Q: The target is holo-[acyl-carrier-protein] synthase from Aeromicrobium.

Target sequence: MTPGVACGVDIVSVDRIRAAVERSGPRFLEKYWTQDELAYCAGRPERLAARWAAKEAAMKVLEGGFDRFDPLSIEVRRDAGGVPRLELAADAADHAREVGLASWSLSLSHEREHAVAMVTALRWPTSS

Starting nanobody, numbered sequentially along its chain: QVQLQESGGGLVQAGGSLRLSCAASGRTESVTSMGWFRKAPGKEREFVAAILLKNEVTYYADSVKGRFAFSRDNAKNTVYLQMNSLKPEDTAVYYCVAFARRRRRRSHRDEALYWGQGTQVTVSS

Here is the predicted structure of the unmutated complex.
Amino acid sequence: MTPGVACGVDIVSVDRIRAAVERSGPRFLEKYWTQDELAYCAGRPERLAARWAAKEAAMKVLEGGFDRFDPLSIEVRRDAGGVPRLELAADAADHAREVGLASWSLSLSHEREHAVAMVTALRWPTSS
Amino acid sequence: QVQLQESGGGLVQAGGSLRLSCAASGRTESVTSMGWFRKAPGKEREFVAAILLKNEVTYYADSVKGRFAFSRDNAKNTVYLQMNSLKPEDTAVYYCVAFARRRRRRSHRDEALYWGQGTQVTVSS
């Protein structure tokens, strides 16, 4: 049985994220990033933007958006080697399991003005 | 259910310094971050700075970065904003805010943003 590959990509303006933080402050920060993500980002809007892009890219793989999935249920973690990994929880994890998405991979990049994230997953046939 | 008391505002000459403080009381165990907004006449309210209470990571607006600094006194549930190199454009009412996230049985969306009454900062000349 050969699974298909699902992918999503998103590019985010760093200035747009900075402006949203400057408009809404703590409410915006805590709505879209977990405490661990906020700690890693350490006040750097390019890191916030990269994680926003990662969540958006993951949403494209899940075929939904922030209106369907809680942004906090899609978390960028770092493994022991410092490599970013996606971790799904709650509604996002449940949906991924339901539609056969597994083996998630994430790559992030950013520069002064933009951040980009690419997310891939294997889509296994479901038994229905 | 969270009360915020600001202090430390006043009149200062350009280039001067002030230290704002904000003491939180009430049900503070649900507060995850605190911060400051400011409102100047004729301008929209704008974010100044925030601190995550768990790990003390700070976020600053670009207009104040490098001039303003947070600190915290855990024993007093108080955050401070040290404002250095003040400019006339920093003149505003400064509001302390606290963000609380209380877990509901089925949701993390029991959130509230609490506001202090504001303290005037005026930077002359």
């Amino acid at each position: 049985m050969t699974p298909g590959v699902a992918c999503g990509v998103d590019i985010v303006s760093v200035d747009r994220i900075r402006a949203a933080v400057e408009r809404s402050g703590p409410r915006f920060l805590e709505k879209y990033w977990t405490q661990d993500e906020l700690a890693y980002c350490a006040g750097r809007p390019e890191r916030l933007a990269a994680r926003w892009a990662a969540k958006e890219a993951a949403m494209k793989v899940l075929e939904g958006g922030f209106d369907r999935f809680d942004p906090l249920s899609i978390e960028v973690r770092r493994d022991a080697g410092g490599v970013p990994r996606l971790e799904l929880a709650a509604d996002a994890a449940d949906h991924a399991r339901e539609v056969g998405l597994a083996s998630w991979s994430l790559s992030l990049s950013h520069e002064r003005e933009h951040a980009v994230a690419m997310v891939t997953a294997l889509r296994w046939p479901t038994s229905s | 259910q969270v009360q915020l008391q600001e202090s430390g505002g006043g009149l200062v000459q350009a280039g001067g310094s002030l230290r704002l403080s904000c003491a939180a009381s009430g049900r503070t165990e649900s507060v995850t971050s605190m911060g400051w907004f400011r409102k100047a006449p004729g301008k929209e309210r704008e974010f100044v700075a925030a601190i995550l209470l768990k790990n003390e990571v700070t976020y600053y607006a670009d207009s104040v970065k490098g001039r303003f600094a947070f600190s915290r006194d855990n024993a007093k549930n108080t955050v401070y904003l040290q404002m250095n190199s003040l400019k006339p454009e920093d003149t505003a009412v400064y509001y302390c805010v606290a963000f609380a996230r209380r877990r509901r049985r089925r949701s993390h969306r029991d959130e509230a943003l609490y506001w202090g009454q504001g303290t005037q900062v005026t930077v002359s000349s």

A: All structures and binding effects here are computed estimates that experiments would have to confirm.

Q: Would T32S+N55L+R109N leave the binder binding the target any differently from the starting design?

A: Yes, it is predicted to bind far more weakly. In CDR1, S32 keeps threonine's hydrogen bond to the target's E30. In CDR2, L55 rests against the target's Q35 and A39, which asparagine only grazed. In CDR3, N109 loses arginine's faint contact with the target's D70. These small shifts don't explain so large a drop.

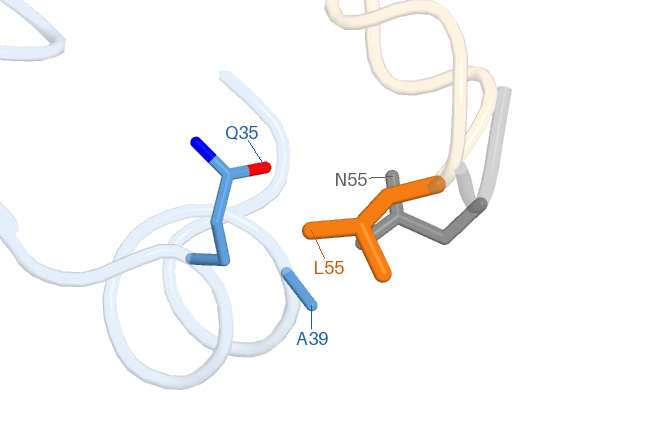
N55L beside the target's Q35 and A39, with the old side chain gray, the new one orange and target residues blue. Here and below, any dashes link polar atoms that lie close in one sampled model; the description keeps to bonds found in a majority of the models.

Q: Imagine a version that differs from the running best, still the starting design, only by T32R+T58D+R101T. How would its affinity compare?

A: Its predicted affinity is much lower. R32 turns a hydrogen bond with the target's E30 into a salt bridge, and D58 stays at the fringe. But CDR3's R101 lay against E30 and hydrogen-bonded to its backbone, and the short threonine makes no lasting contact. That lost reach may outweigh the new charge pair.

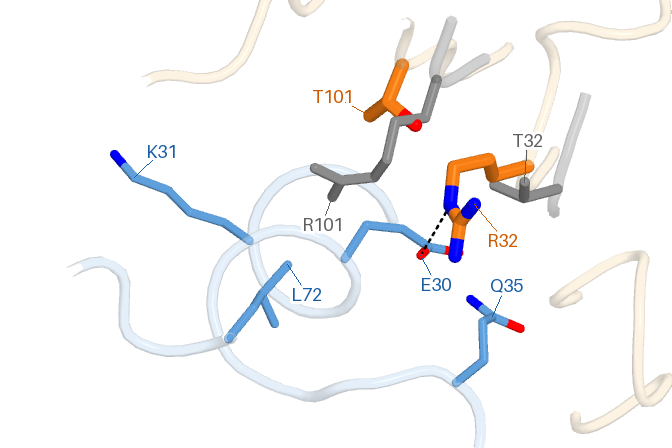
T32R and R101T with the target's E30, K31, Q35 and L72.

Q: Quick sanity check on F99Y+R109H: gain, loss, or wash?

A: A predicted loss. The binder's F99, in CDR3, lies against P26, R27 and E30 on a target helix. Tyrosine keeps the last two but leaves P26, perhaps because its hydroxyl fits poorly there. H109, like the arginine, only brushes the target's D70.

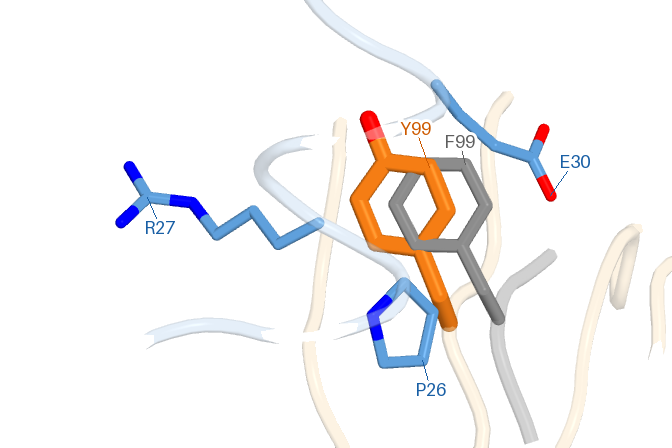
F99Y with the target's P26, R27 and E30.

Q: Would F99Y+L113E likely compromise the binder's hold on the target?

A: Yes, the modelled hold is weaker. E113 in CDR3 forms a salt bridge with the target's R27, which leucine hardly reached. However, Y99 again leaves the target's P26, and the binder's Y59 loses the target's L48. F99Y is common to both of these losses, making it a suspect, though it is not isolated.

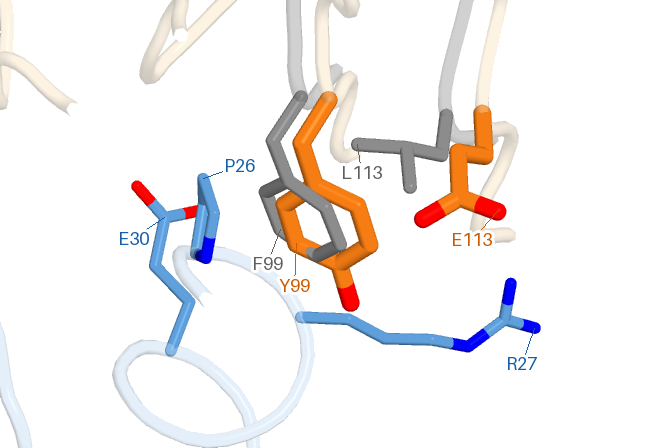
F99Y and L113E with the target's P26, R27 and E30.

Q: Is the N55G+Y59D+F99W variant a stronger binder than the running best?

A: No, it is predicted to be far weaker, with no reliable bound structure to inspect. The binder's Y59, in CDR2, had packed against the target's L29, G43 and L48 and hydrogen-bonded to the backbone of L38. A short, charged aspartate seems ill suited to that largely nonpolar patch, though the bulkier W99 or flexible G55 could also contribute.

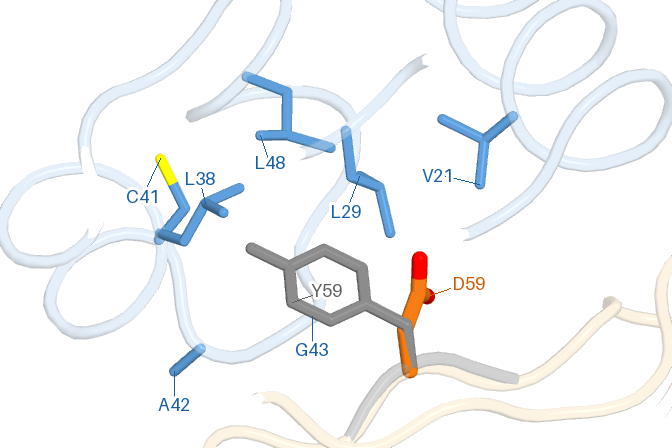
Y59D laid onto the earlier design's pose, near the target's L29, L38, G43 and L48.

Q: Which better describes the N55R+V57N variant: a stronger binder than the running best, or a weaker one?

A: A much weaker one in the prediction, which settles on no clear placement. CDR2's V57 had sat against the target's A39 and A42. Asparagine brings a polar amide to those methyl groups, a plausible mismatch, while R55 adds length and charge where contact was faint.

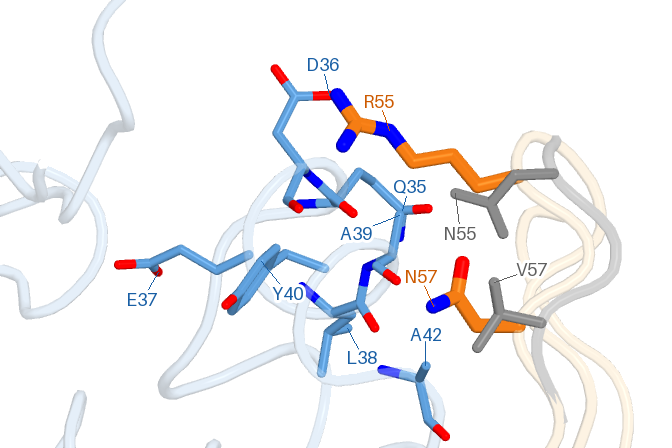
N55R and V57N laid onto the earlier design's pose, near the target's Q35, D36, A39 and A42.

Q: Would A50S+N55Y leave the binder binding any differently from the running best?

A: Yes, more strongly by prediction, so both replacements carry forward into a new running best. S50 in CDR2 touches the target's P26 as alanine did. Y55 goes beyond asparagine's glancing contact, packing against the target's Q35 and A39 and hydrogen-bonding to D36. A ring with a polar tip suits that mixed surface, although the gain belongs to the pair.

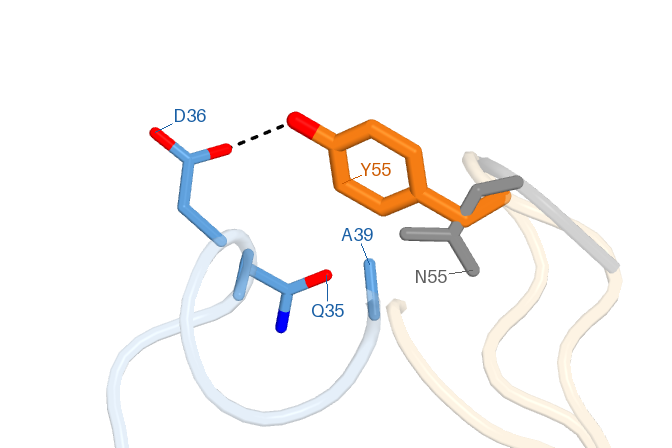
N55Y with the target's Q35, D36 and A39.

Q: Imagine changing that running best only by Y55V+F99Y. How would affinity compare?

A: The computed affinity is far lower. V55 still meets the target's Q35 and A39 but cannot hydrogen-bond to D36. Y99 keeps P26 this time, so losing that proline cannot explain every F99Y result. Elsewhere, the binder's R101 loses the salt bridge it makes with the target's E30 in the running best, and the binder's Y59 slips off the target's L48.

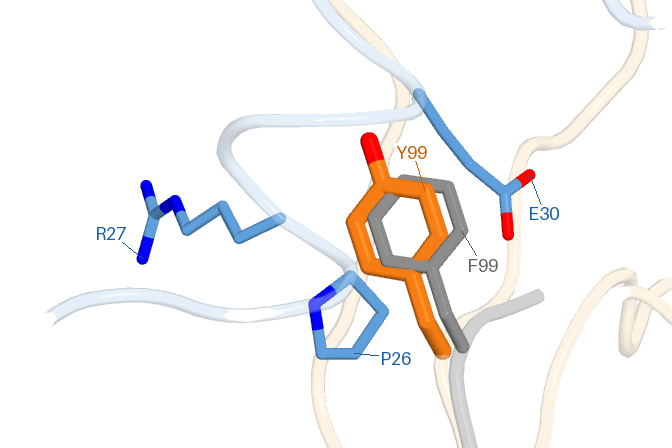
F99Y with the target's P26, R27 and E30.

Q: K54R+V57I+L113D: gain, loss, or wash?

A: A large predicted loss, without a dependable pose. The binder's K54 and L113 were only marginally in contact, while V57 sat against the target's A39 and A42. Isoleucine is also nonpolar, so it may simply be too big there, but the contacts cannot identify the cause.

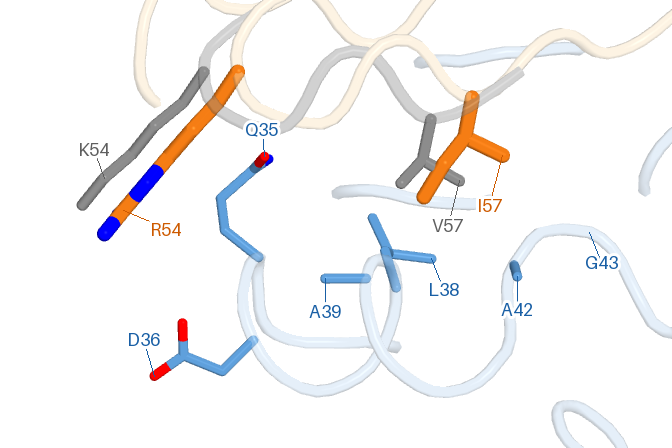
K54R and V57I laid onto the earlier design's pose, near the target's Q35, A39 and A42.

Q: Would Y55H+L113E likely compromise the binder's hold?

A: Yes, severely, in the model. H55 preserves tyrosine's packing and its hydrogen bond to the target's D36, and E113 pairs with the target's R27. Farther away, though, the binder's framework residue F47 loses its backbone hydrogen bond to the target's E22, and the binder's Y59 leaves the target's L48. Good local contacts may come at the price of a shifted fit.

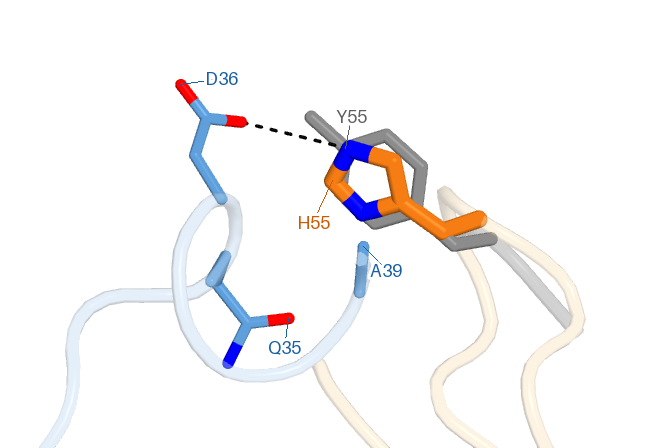
Y55H with the target's Q35, D36 and A39.

Q: Is the Y55M+T58W variant a stronger binder than the running best?

A: No, it is expected to be far weaker, and its placement is uncertain. Methionine lacks the hydroxyl for Y55's bond to the target's D36. Tryptophan puts a large ring where T58 just skimmed the target's A42 and G43, possibly crowding the binder's neighboring V57 and Y59.

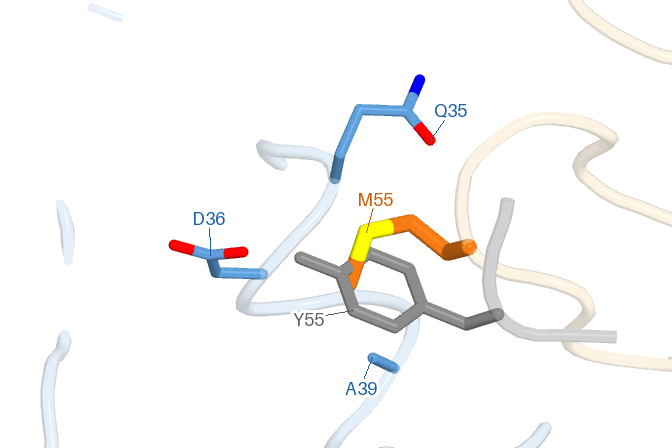
Y55M laid onto the earlier design's pose, near the target's Q35, D36 and A39.

Q: Which better describes R106W+L113W: stronger than the running best, or weaker?

A: Much weaker, as predicted. Both CDR3 positions had been peripheral. Now W106 lies against the target's L72, S73, A89 and A90, and W113 against P26 and R27, while the binder's R101 loses its salt bridge to the target's E30. Accommodating the large rings may distort the loop, but the added packing leaves the size of the drop unexplained.

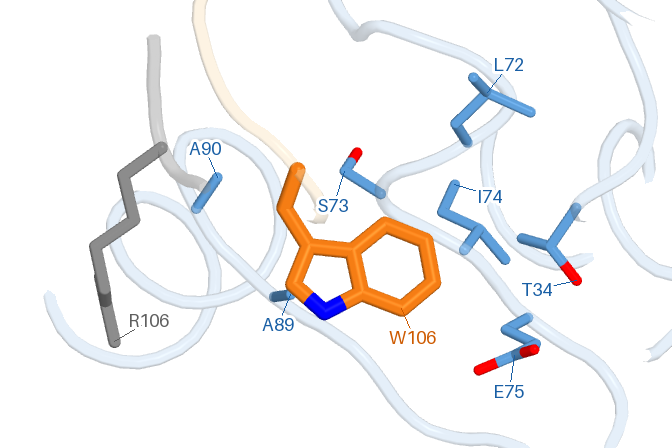
R106W, with the old binder laid onto the new pose, near the target's L72, S73, A89 and A90.

Q: Would Y55S+R101K leave the binder binding any differently from the running best?

A: No, predicted binding is essentially unchanged, and the running best stays. S55 gives up the target's Q35 and D36 and only grazes A39. K101 keeps the hydrogen bond to the backbone of the target's E30, with packing in place of the salt bridge. So neither the D36 bond nor that bridge seems indispensable, and their loss is at best a partial explanation for earlier drops.

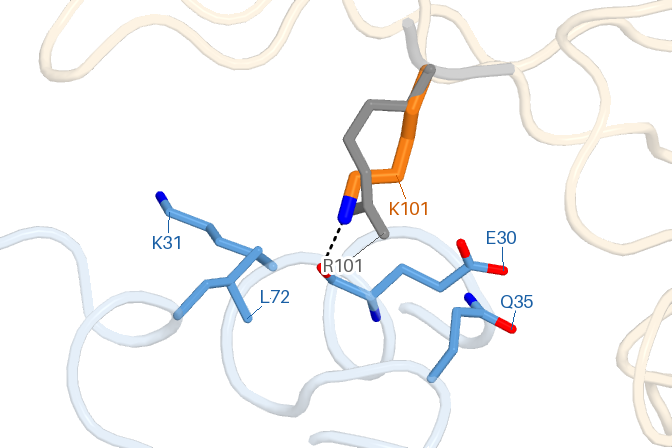
R101K with the target's E30, K31, Q35 and L72.

Q: Imagine the running best with only L52A+Y59A+R101A. How would its affinity compare?

A: Predicted affinity falls sharply, and no convincing complex emerges. The binder's L52 had packed against the target's L38, Y59 had covered the patch around L29 and L48, and R101 had held E30. Trimming all of them to methyl groups probably removes too much interface, though their separate shares are unknown.

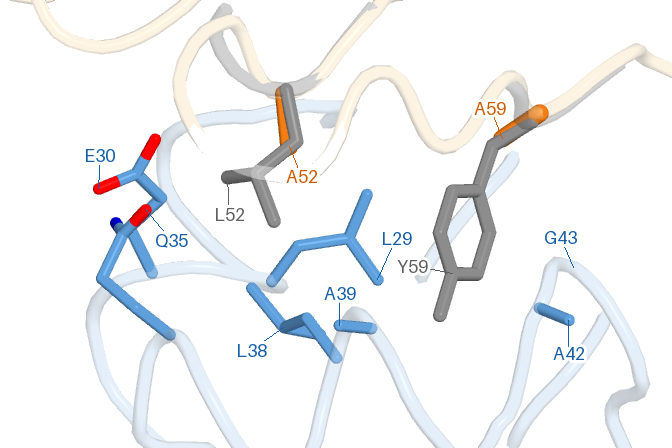
L52A and Y59A laid onto the earlier design's pose, near the target's L29, E30, L38 and G43.

Q: Quick check on L52F+R101F+R109H: gain, loss, or wash?

A: A predicted gain, and all three join the running best. In CDR2, F52 keeps leucine's contact with the target's L38 and also reaches P26, L29 and E30. F101 trades arginine's polar bonds for packing against the target's E30, K31 and L72. H109 hydrogen-bonds to the target's D70, where arginine had come to form a salt bridge. Broad rings plausibly suit these surfaces, since even glutamate and lysine have nonpolar stems, but no replacement can take the credit alone.

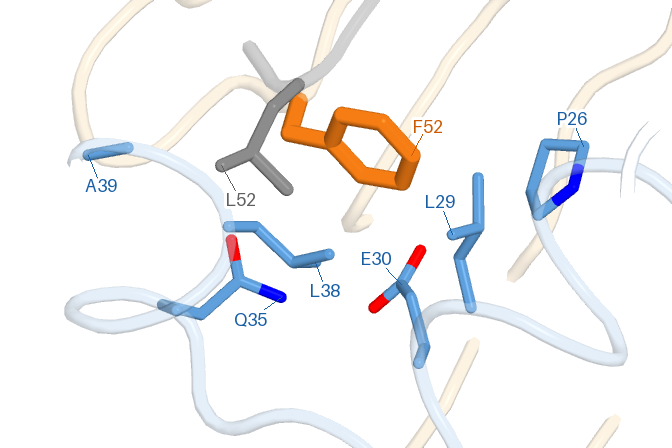
L52F with the target's P26, L29, E30 and L38.

Q: Would Y59F+E111M likely compromise the binder's hold?

A: Yes, the computed hold is far weaker. F59 retains most of tyrosine's packing, but without a hydroxyl it loses the hydrogen bonds to the backbone of the target's L38 and G43. In CDR3, neutral M111 gives up glutamate's salt bridges to the target's R27 and K31, and the binder's F101 comes off the target's E30 and K31. Either replacement could be costly.

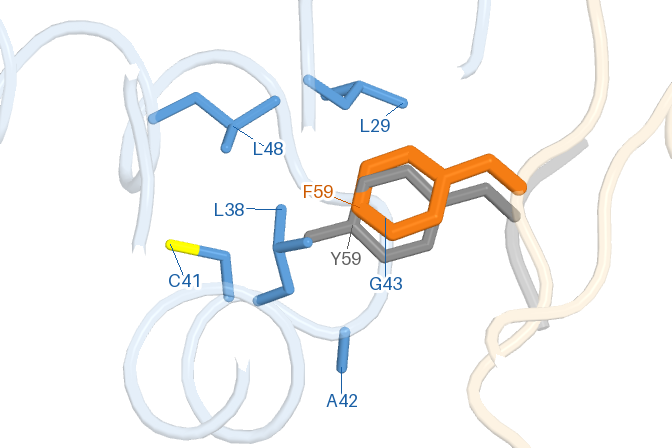
Y59F with the target's L29, L38, G43 and L48.

Q: Is the S33Q+Y59F variant a stronger binder than the running best?

A: No, it is predicted to be far weaker, with no trustworthy pose. CDR1's S33 had hydrogen-bonded to the target's E30, and the longer glutamine may not fit there. F59 again lacks the hydroxyl, which strengthens the suspicion that it matters without proving it.

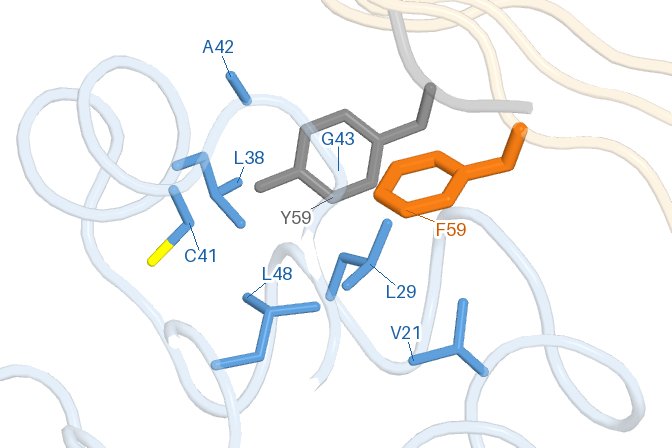
Y59F with the target's L29, L38, G43 and L48.

Q: Which design is best overall?

A: The one carrying A50S+L52F+N55Y+R101F+R109H. It has a confidently modelled interface and is predicted to bind far better than the start.

Final sequence: QVQLQESGGGLVQAGGSLRLSCAASGRTESVTSMGWFRKAPGKEREFVASIFLKYEVTYYADSVKGRFAFSRDNAKNTVYLQMNSLKPEDTAVYYCVAFAFRRRRRSHHDEALYWGQGTQVTVSS

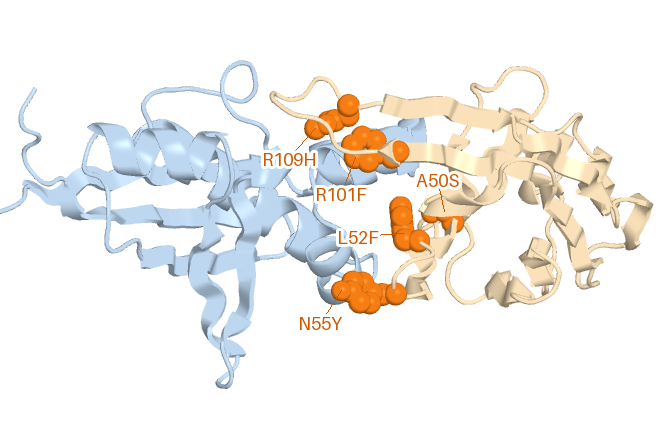
The whole final complex, with the target pale blue, the binder pale orange and side chains that differ from the start as orange spheres.

Q: What does this target want from a binder?

A: The predictions favor aromatic cover over the target's helical stretch from V21 to K31, especially around P26, supplied by the binder's framework F37 and F47 together with F52, F99 and F101. They favor tyrosine at binder position 59, with its ring against the target's L29 and L48 and its hydroxyl available to the backbone of L38 and G43. Beside it, a compact valine at 57 suits the target's A39. Tyrosine at 55 fits the target's Q35, D36 and A39, though serine is tolerated alongside R101K.

Around that core, the favored design has small hydroxyl side chains at 32 and 33 for the target's E30, acidic D62 for the target's R18, acidic E111 for its R27 and K31, and R103 and H109 for its D70.

The predictions argue against variants that replace the binder's Y59 or V57, put tyrosine at 99, cut 101 down to a small residue, or add tryptophans or acids at marginal positions such as 58 and 113. Those replacements always come in combination, so each warning is an inference. An extra salt bridge or more packing does not by itself ensure stronger predicted binding.